# A minibinder against an archaeal PIN-family toxin

Target, a putative PIN-family toxin component of an archaeal toxin-antitoxin system: MRIVLDTNTLISALGWKGGNEWQLLQKCIRQDNKLVLSKSIIEEFTDVIHREKFGFILTEKKEEFIEYLTEISDVVKPVRKVKVIKDDPDDDKILECALCSKADYIVSGDDHLLDLKEYKGIKIVRTRKMLEILI

Starting binder, 63 residues: NRRRFLLRLRRFYGLLSPILNDPEYAAEANRFIDEYADLDVSDDEVVARFERLVEELARRKAQ

The predicted pose of the binder on its target:
Amino acid sequence: MRIVLDTNTLISALGWKGGNEWQLLQKCIRQDNKLVLSKSIIEEFTDVIHREKFGFILTEKKEEFIEYLTEISDVVKPVRKVKVIKDDPDDDKILECALCSKADYIVSGDDHLLDLKEYKGIKIVRTRKMLEILI
Amino acid sequence: NRRRFLLRLRRFYGLLSPILNDPEYAAEANRFIDEYADLDVSDDEVVARFERLVEELARRKAQ
């Protein structure tokens, strides 16, 4: 399965060893699955993780995790913009990535994305639901 | 392709635990990968056994 994770899910995986998002990322690296990213998602993650709030994490570890995510993922470059989520262009970037890459799932905790339930055949679920699907 | 998965898993755990940057971790993880890469067991069982290895190594370093 091809799976897009939003920025907050990626951050949660880094910050909570053994948490649901950490377990989800571990399942995404299995050979039946493929994590999908875009340049825009990587840039957003990089921007967020380098904010002062995350200053307790060594810069070297932030860079190593970004490199790891890039290595294990299919990184796509969307050519078509999407404007579906009012007042949240970062959520639109998630939809752009998922559409471009023909993703099966988007995993998010964002109510704006979750309220869609599905976008052009792409299912939008919370982390716990995705863990149940990836048995 | 389990070997590829296990190499990704080794790196995943190495990123999240400073205590696992020890040469002993690298040696034990590589031995695990060689042993489990071709065994007819589920990915869930392989992950569970790898996590037990990581916990054991972390416990040794704490002592």
């Amino acid at each position: 399965m091809r799976i897009v994770l939003d920025t907050n899910t990626l951050i949660s995986a880094l910050g909570w060893k053994g948490g649901n998002e950490w377990q989800l990322l571990q399942k995404c690296i299995r050979q039946d699955n493929k994590l999908v990213l875009s340049k825009s998602i990587i840039e957003e993650f990089t921007d967020v993780i380098h904010r002062e709030k995350f200053g307790f994490i060594l810069t070297e570890k932030k860079e190593e995790f970004i490199e790891y995510l890039t290595e294990i993922s299919d990184v796509v470059k969307p050519v078509r913009k999407v404007k579906v989520i009012k007042d949240d262009p970062d959520d639109d970037k998630i939809l752009e990535c998922a559409l471009c890459s023909k993703a099966d799932y988007i995993v998010s905790g964002d109510d704006h994305l979750l309220d869609l339930k599905e976008y052009k055949g792409i299912k939008i679920v919370r982390t716990r639901k995705m863990l149940e699907i990836l048995i | 392709n389990r070997r590829r998965f296990l190499l990704r898993l080794r790196r995943f755990y190495g990123l999240l635990s400073p205590i696992l940057n020890d040469p002993e971790y690298a040696a034990e993880a590589n031995r695990f990968i060689d042993e489990y890469a071709d065994l007819d067991v589920s990915d869930d069982e392989v992950v569970a056994r790898f996590e037990r290895l990581v916990e054991e190594l972390a416990r040794r370093k704490a002592q």

The site was a largely helical patch where the target's Trp22, Leu25, Ile29, Phe65 and Tyr68 formed a hydrophobic surface with charged edges. The binder laid helix 1 across it, while helix 3 met the target's Gln26, Lys27 and Arg30.

All structures and binding effects described here were computed, not measured. Each variant was built on and compared with the baseline, the best design up to that point. Residues are the binder's unless assigned to the target.

## Helix 1 and the hydrophobic surface

The first variant combined p.Phe5Trp, p.Leu9Lys and p.Arg11Lys, and predicted affinity decreased. Phe5 had rested against target Ile29 and Arg30, Leu9 had grazed target Gln26 and Ile29, and Arg11 had formed a salt bridge with target Glu71. The variant could not be placed reliably, leaving the cause unresolved.

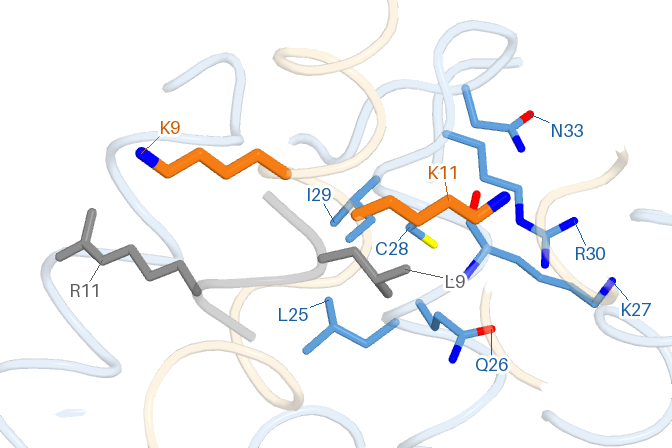
Changes p.Arg11Lys and p.Leu9Lys on the earlier pose, with old side chains gray, new ones orange, and target residues including Gln26 and Ile29 blue. Dashes in these pictures mark polar contacts in a single prediction; the text counts only contacts that most of the models share.

With p.Phe5Trp, p.Arg11Tyr and p.Leu16Ala, predicted binding was also reduced. No dependable pose emerged, but tyrosine could not have kept Arg11's salt bridge, and alanine offered less surface where Leu16 had met target Leu14 and Trp22. The starting design remained the baseline.

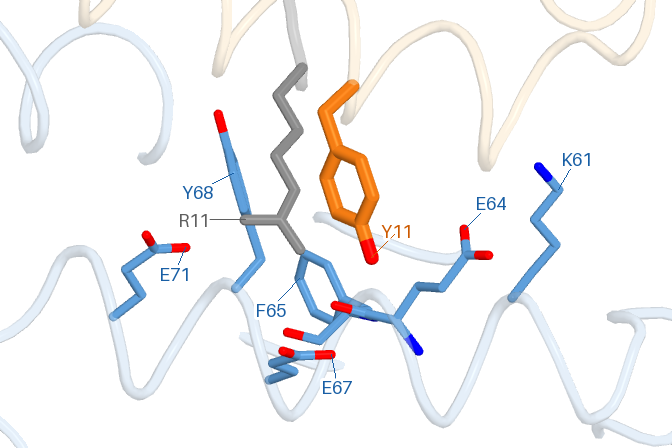
Change p.Arg11Tyr with target Glu64, Tyr68 and Glu71.

Next came p.Phe5Leu, p.Arg8Phe and p.Tyr13Phe, and predicted affinity increased greatly. Arg8 had lain against target Ile29 and Ile72, near the like charge of target Lys34. In a shifted pose, Phe8 kept those hydrophobic neighbours and also nestled against target Trp22, Leu25, Gln26, Phe65 and Tyr68. Leu5 retained target Ile29, while Phe13 gave up a hydrogen bond to target Gln26 and touched target Trp16 as well as Trp22.

Phe12 moved from target Leu25 and Tyr68 to target Ala13 and Leu14, and Arg11 lost its bridge to target Glu71. Replacing a charge with a ring in hydrophobic surroundings plausibly helped, though no change was isolated. All three were carried forward.

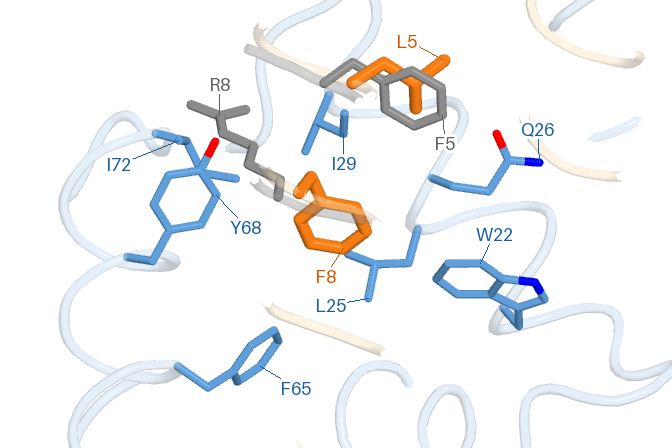
Changes p.Arg8Phe and p.Phe5Leu, with the old binder laid onto the new pose, beside target Trp22, Ile29 and Tyr68.

## The aromatic centre and the supporting scaffold

The loop change p.Leu39Ala left predicted binding essentially unchanged and was not kept. Neither side chain made a lasting contact with the target, and the loss of Leu15's contact with target Lys61 had little apparent cost.

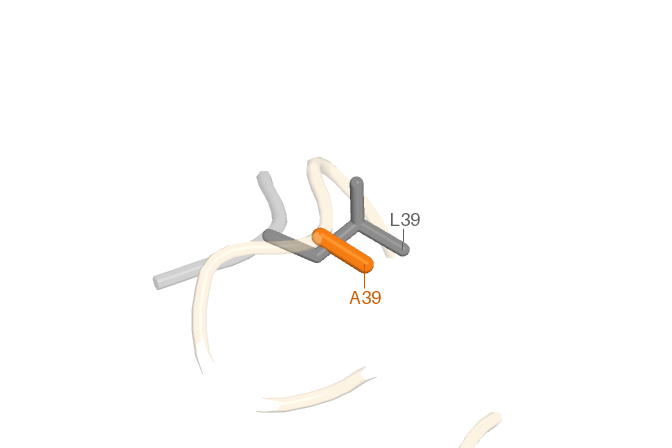
Change p.Leu39Ala, with no target residue close enough to draw.

Combining p.Arg11Lys, p.Phe13Leu and p.Glu51Gly decreased predicted affinity sharply. Lys11 still touched target Tyr68 but lacked the salt bridge that Arg11 now made with target Glu64. Phe13 and Glu51 had both engaged target Trp16 and Trp22, Glu51 through a hydrogen bond to the latter, and neither replacement held a steady contact. Uncovering these tryptophans probably contributed, alongside contacts lost by Phe8 and Leu15.

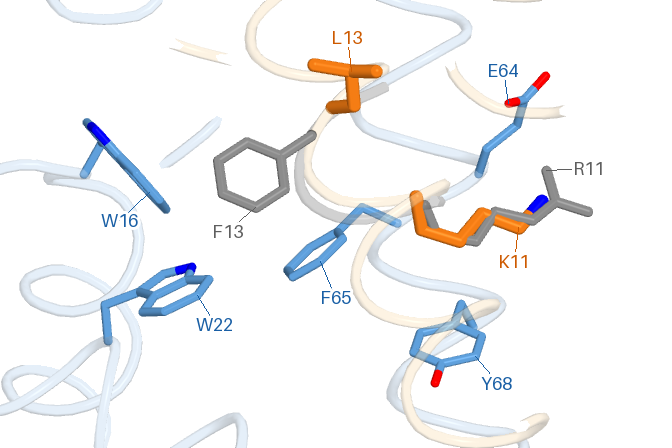
Changes p.Arg11Lys and p.Phe13Leu with target Trp16, Trp22, Glu64 and Tyr68.

For p.Leu5Ala, p.Phe8Leu and p.Glu55Arg, predicted binding was much reduced. The placement was uncertain, but the helix 1 changes shrank side chains around target Ile29. The helix 3 change reversed a charge that had paired with target Lys17. Either effect could have hurt.

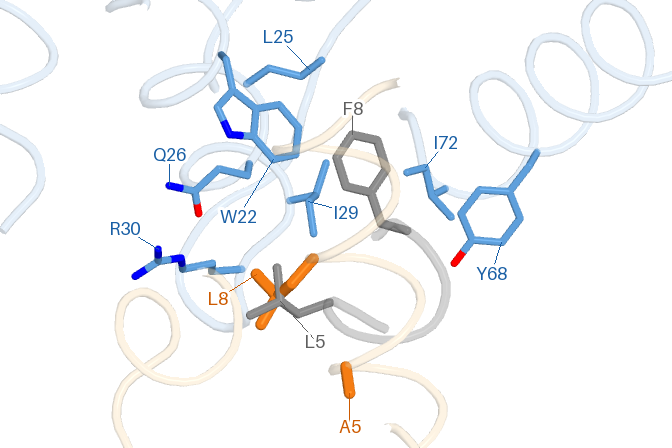
Changes p.Phe8Leu and p.Leu5Ala on the earlier pose, near target Trp22, Ile29 and Tyr68.

On its own, p.Phe12Asn produced a large decrease in predicted affinity. The ring had sat in the middle of helix 1, among target Ala13, Leu14, Trp16, Trp22 and Phe65. A small polar amide presumably could not fill that hydrophobic pocket, and no convincing complex was modelled.

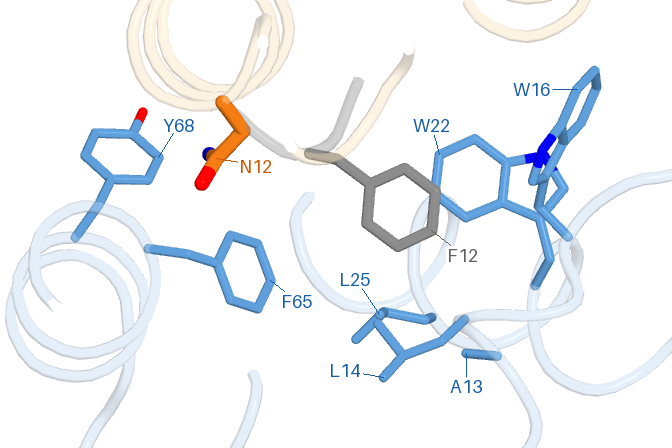
Change p.Phe12Asn on the earlier pose, among target Leu14, Trp16, Trp22 and Phe65.

In helix 2, p.Asn30Asp left predicted affinity about the same. Neither residue engaged the target consistently, which may be why the added charge was tolerated. The baseline kept asparagine.

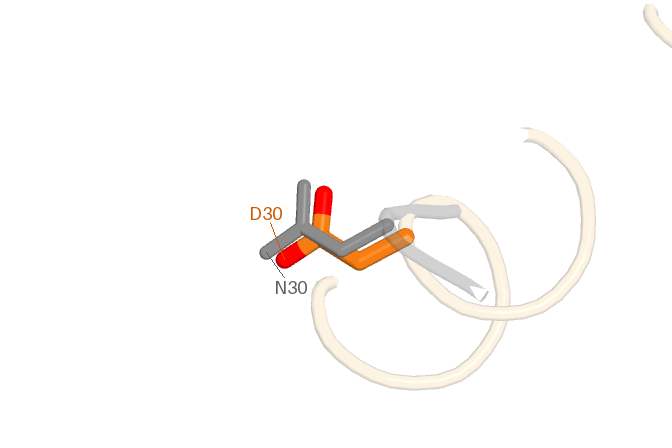
Change p.Asn30Asp, with no target residue within drawing range.

Together, p.Leu9Tyr, p.Arg11His and p.Leu15Thr reduced predicted binding severely. Leu9 had touched target Trp22, Arg11 had paired with target Glu64, and Leu15 had fitted among target Ile49, Ile57, Lys61, Lys62 and Phe65. Threonine may have been too short and polar for that recess, but without a trustworthy pose or single changes, the effects could not be separated.

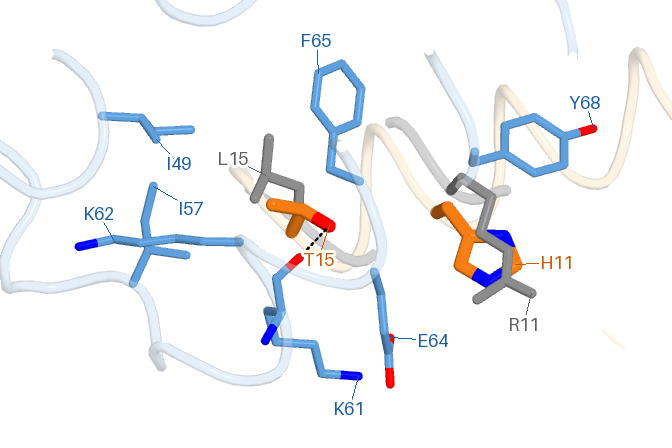
Changes p.Leu15Thr and p.Arg11His with target Ile49, Ile57, Glu64 and Phe65.

With p.Ile19Ala, in the loop after helix 1, predicted binding was improved. Neither isoleucine nor alanine had a persistent target contact, so the contacts did not explain the gain. Ala19 joined the baseline.

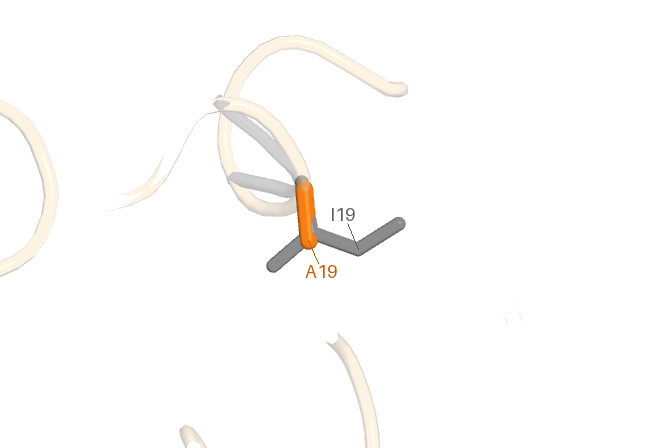
Change p.Ile19Ala, with no target residue near enough to show.

After p.Phe12Val, predicted affinity decreased steeply. Valine still met target Trp22 and Phe65 but no longer reached target Ala13, Leu14 or Trp16. Phe13 and Glu51 also lost target Trp16, and Asp43 lost target Arg30. Taken with the asparagine result, this suggested that the pocket needed bulk as well as hydrophobicity.

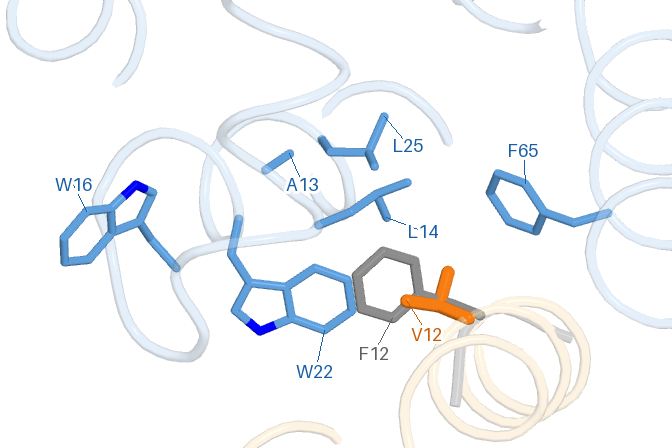
Change p.Phe12Val among target Ala13, Leu14, Trp16, Trp22 and Phe65.

## The flanks of helix 1 and the helix 3 rim

A variant carrying p.Phe8Tyr, p.Leu15Glu and p.Asp44Gln showed greatly reduced predicted binding. It brought a hydroxyl and a charge to largely hydrophobic sites, and removed the carboxylate that had bridged to target Lys27 and Arg30. Each was a plausible liability, although the binder's position was undetermined.

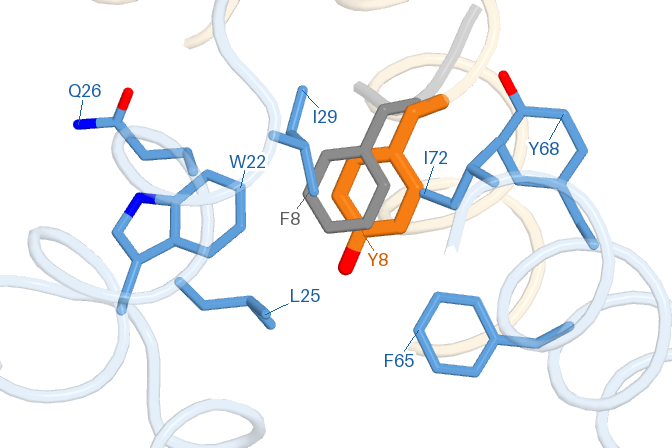
Change p.Phe8Tyr on the earlier pose, beside target Trp22, Leu25, Ile29 and Tyr68.

The single change p.Asp43Gly decreased predicted affinity substantially. Asp43 had leaned against target Arg30, and the variant found no well-defined pose. That modest contact hardly explained so large a loss; glycine's flexibility may also have loosened helix 3.

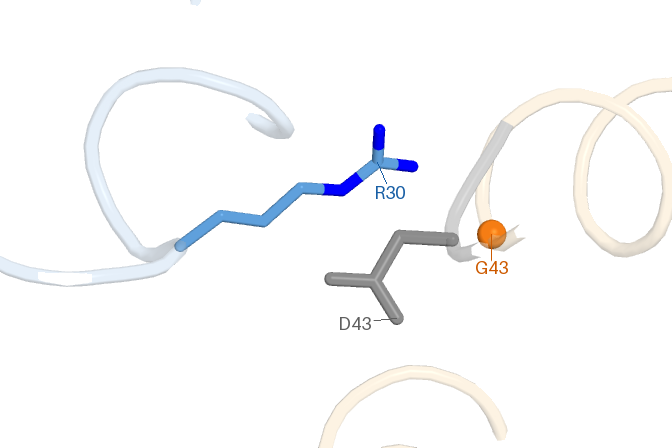
Change p.Asp43Gly beside target Arg30.

When p.Leu9Arg, p.Arg11Glu and p.Asn21Gly were combined, predicted binding was strongly reduced. Leu9 had covered target Trp22 and Arg11 had lain along target Tyr68, while Asn21, in a loop, only brushed target Leu58 and Lys61. The modelled complex was unreliable, but a charge against the tryptophan or an acid near target Glu64 could have been costly.

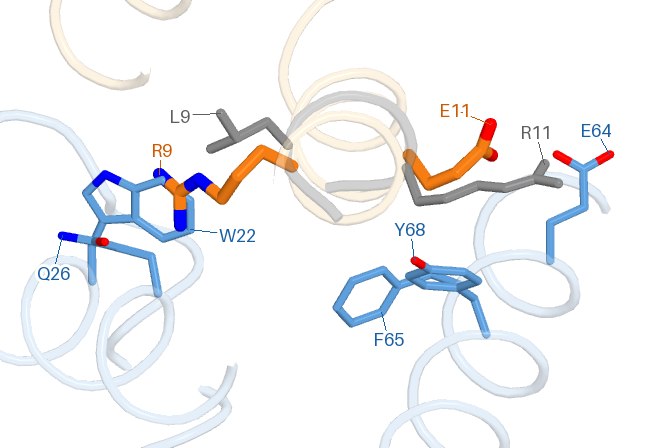
Changes p.Leu9Arg and p.Arg11Glu on the earlier pose, with target Trp22, Glu64 and Tyr68.

The changes p.Asn1Leu, p.Leu5Asp and p.Phe8Tyr brought a large decrease in predicted affinity. Asn1 had touched target Gln31, and Leu5 and Phe8 had shared target Ile29. Neither Tyr8 variant gave a credible pose, but both also replaced an interface leucine with an acid, so tyrosine's own effect remained unknown.

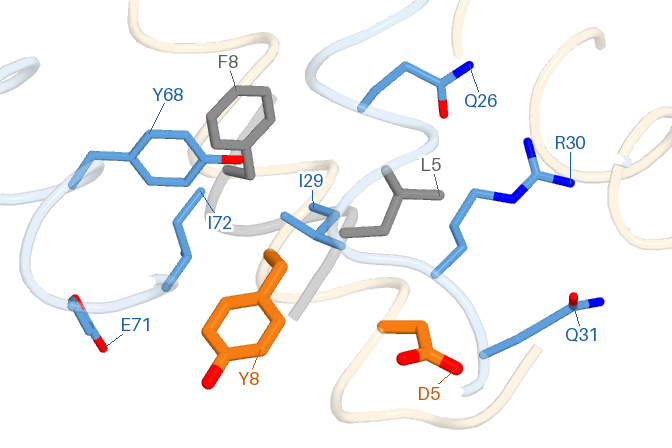
Changes p.Phe8Tyr and p.Leu5Asp near target Ile29, Tyr68 and Ile72.

With p.Arg11Gly alone, predicted binding was reduced. The arginine's contact with target Tyr68 gave way to a glancing approach to target Phe65. The long side chain probably provided useful cover for the tyrosine ring, and glycine may also have weakened the helix.

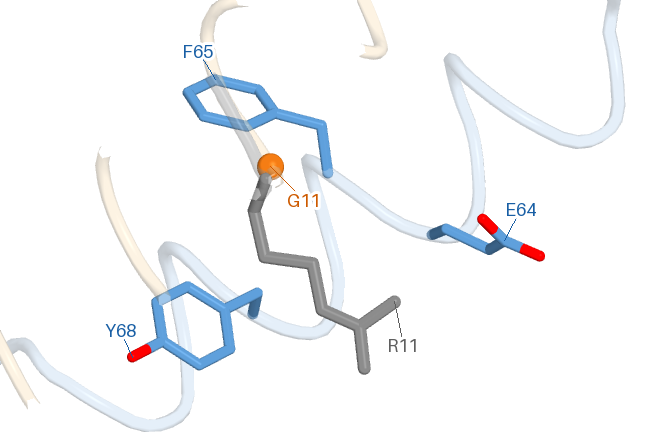
Change p.Arg11Gly with target Glu64, Phe65 and Tyr68.

Tested singly, p.Leu5Asp decreased predicted affinity sharply. Leucine had made a hydrophobic contact with target Ile29, and the aspartate variant could not be positioned with confidence. Since phenylalanine had also made that contact, the position appeared to favor a nonpolar side chain.

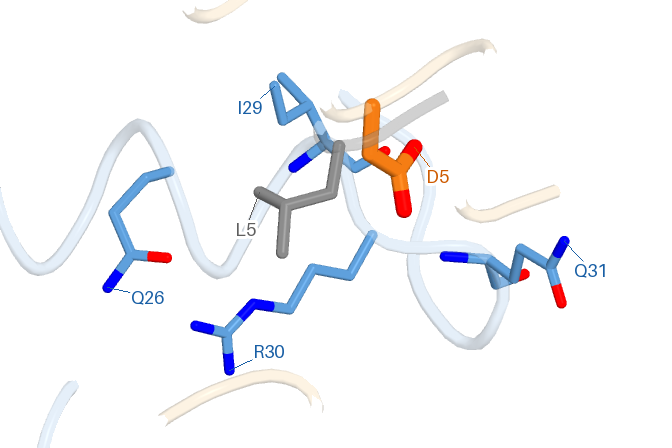
Change p.Leu5Asp beside target Ile29 and Arg30.

In helix 3, p.Asp44Ile, p.Val47Thr and p.Glu51Asp greatly reduced predicted binding. The original residues had supplied salt bridges to target Lys27 and Arg30, contacts with target Gln26 and Trp16, and a hydrogen bond to target Trp22. The variant adopted a different pose, with Ile44 skimming target Leu58, Thr47 against target Leu58 and Lys61, and Asp51 paired with that lysine. This suggested that the original helix 3 face helped set the binder's orientation.

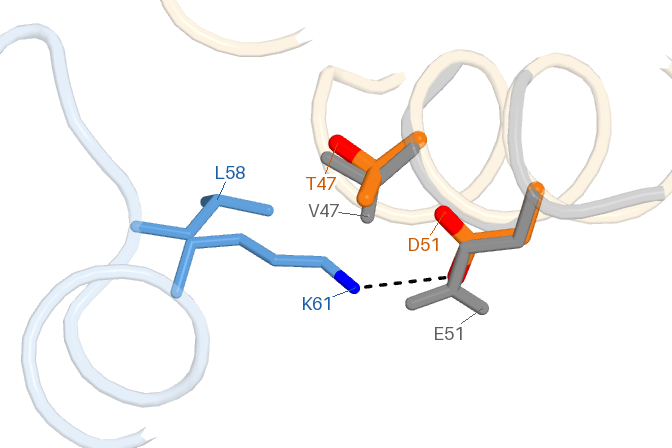
Changes p.Val47Thr and p.Glu51Asp, with the old binder laid onto the new pose, near target Leu58 and Lys61.

## The whole interface

The best design carried p.Phe5Leu, p.Arg8Phe, p.Tyr13Phe and p.Ile19Ala. Its interface was confidently modelled, and predicted binding was greatly improved over the start.

Final binder: NRRRLLLFLRRFFGLLSPALNDPEYAAEANRFIDEYADLDVSDDEVVARFERLVEELARRKAQ

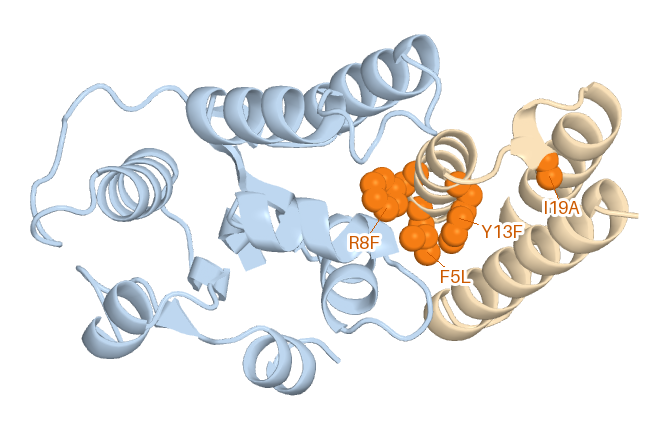
The final complex, with the target pale blue, the binder pale orange, and side chains that differ from the start as orange spheres.

The predictions favored a hydrophobic face on helix 1, centred on Phe8 and Phe12 around target Trp22. Phe13 covered target Trp16, and leucines at 5, 9, 15 and 16 extended the surface. Single changes supported a large ring at 12, a nonpolar residue at 5, and arginine at 11 and aspartate at 43 over glycine. They also favored alanine over isoleucine at 19, for no evident contact reason.

Support for the rest of the rim came from contacts and combined changes: Asp44 facing target Lys27 and Arg30, Glu51 reaching target Trp22, and Glu55 facing target Lys17. Overall, the predictions favored keeping those acids, and argued against charged or small polar residues on the hydrophobic face, smaller side chains in place of its rings, and glycine in the contacting helices.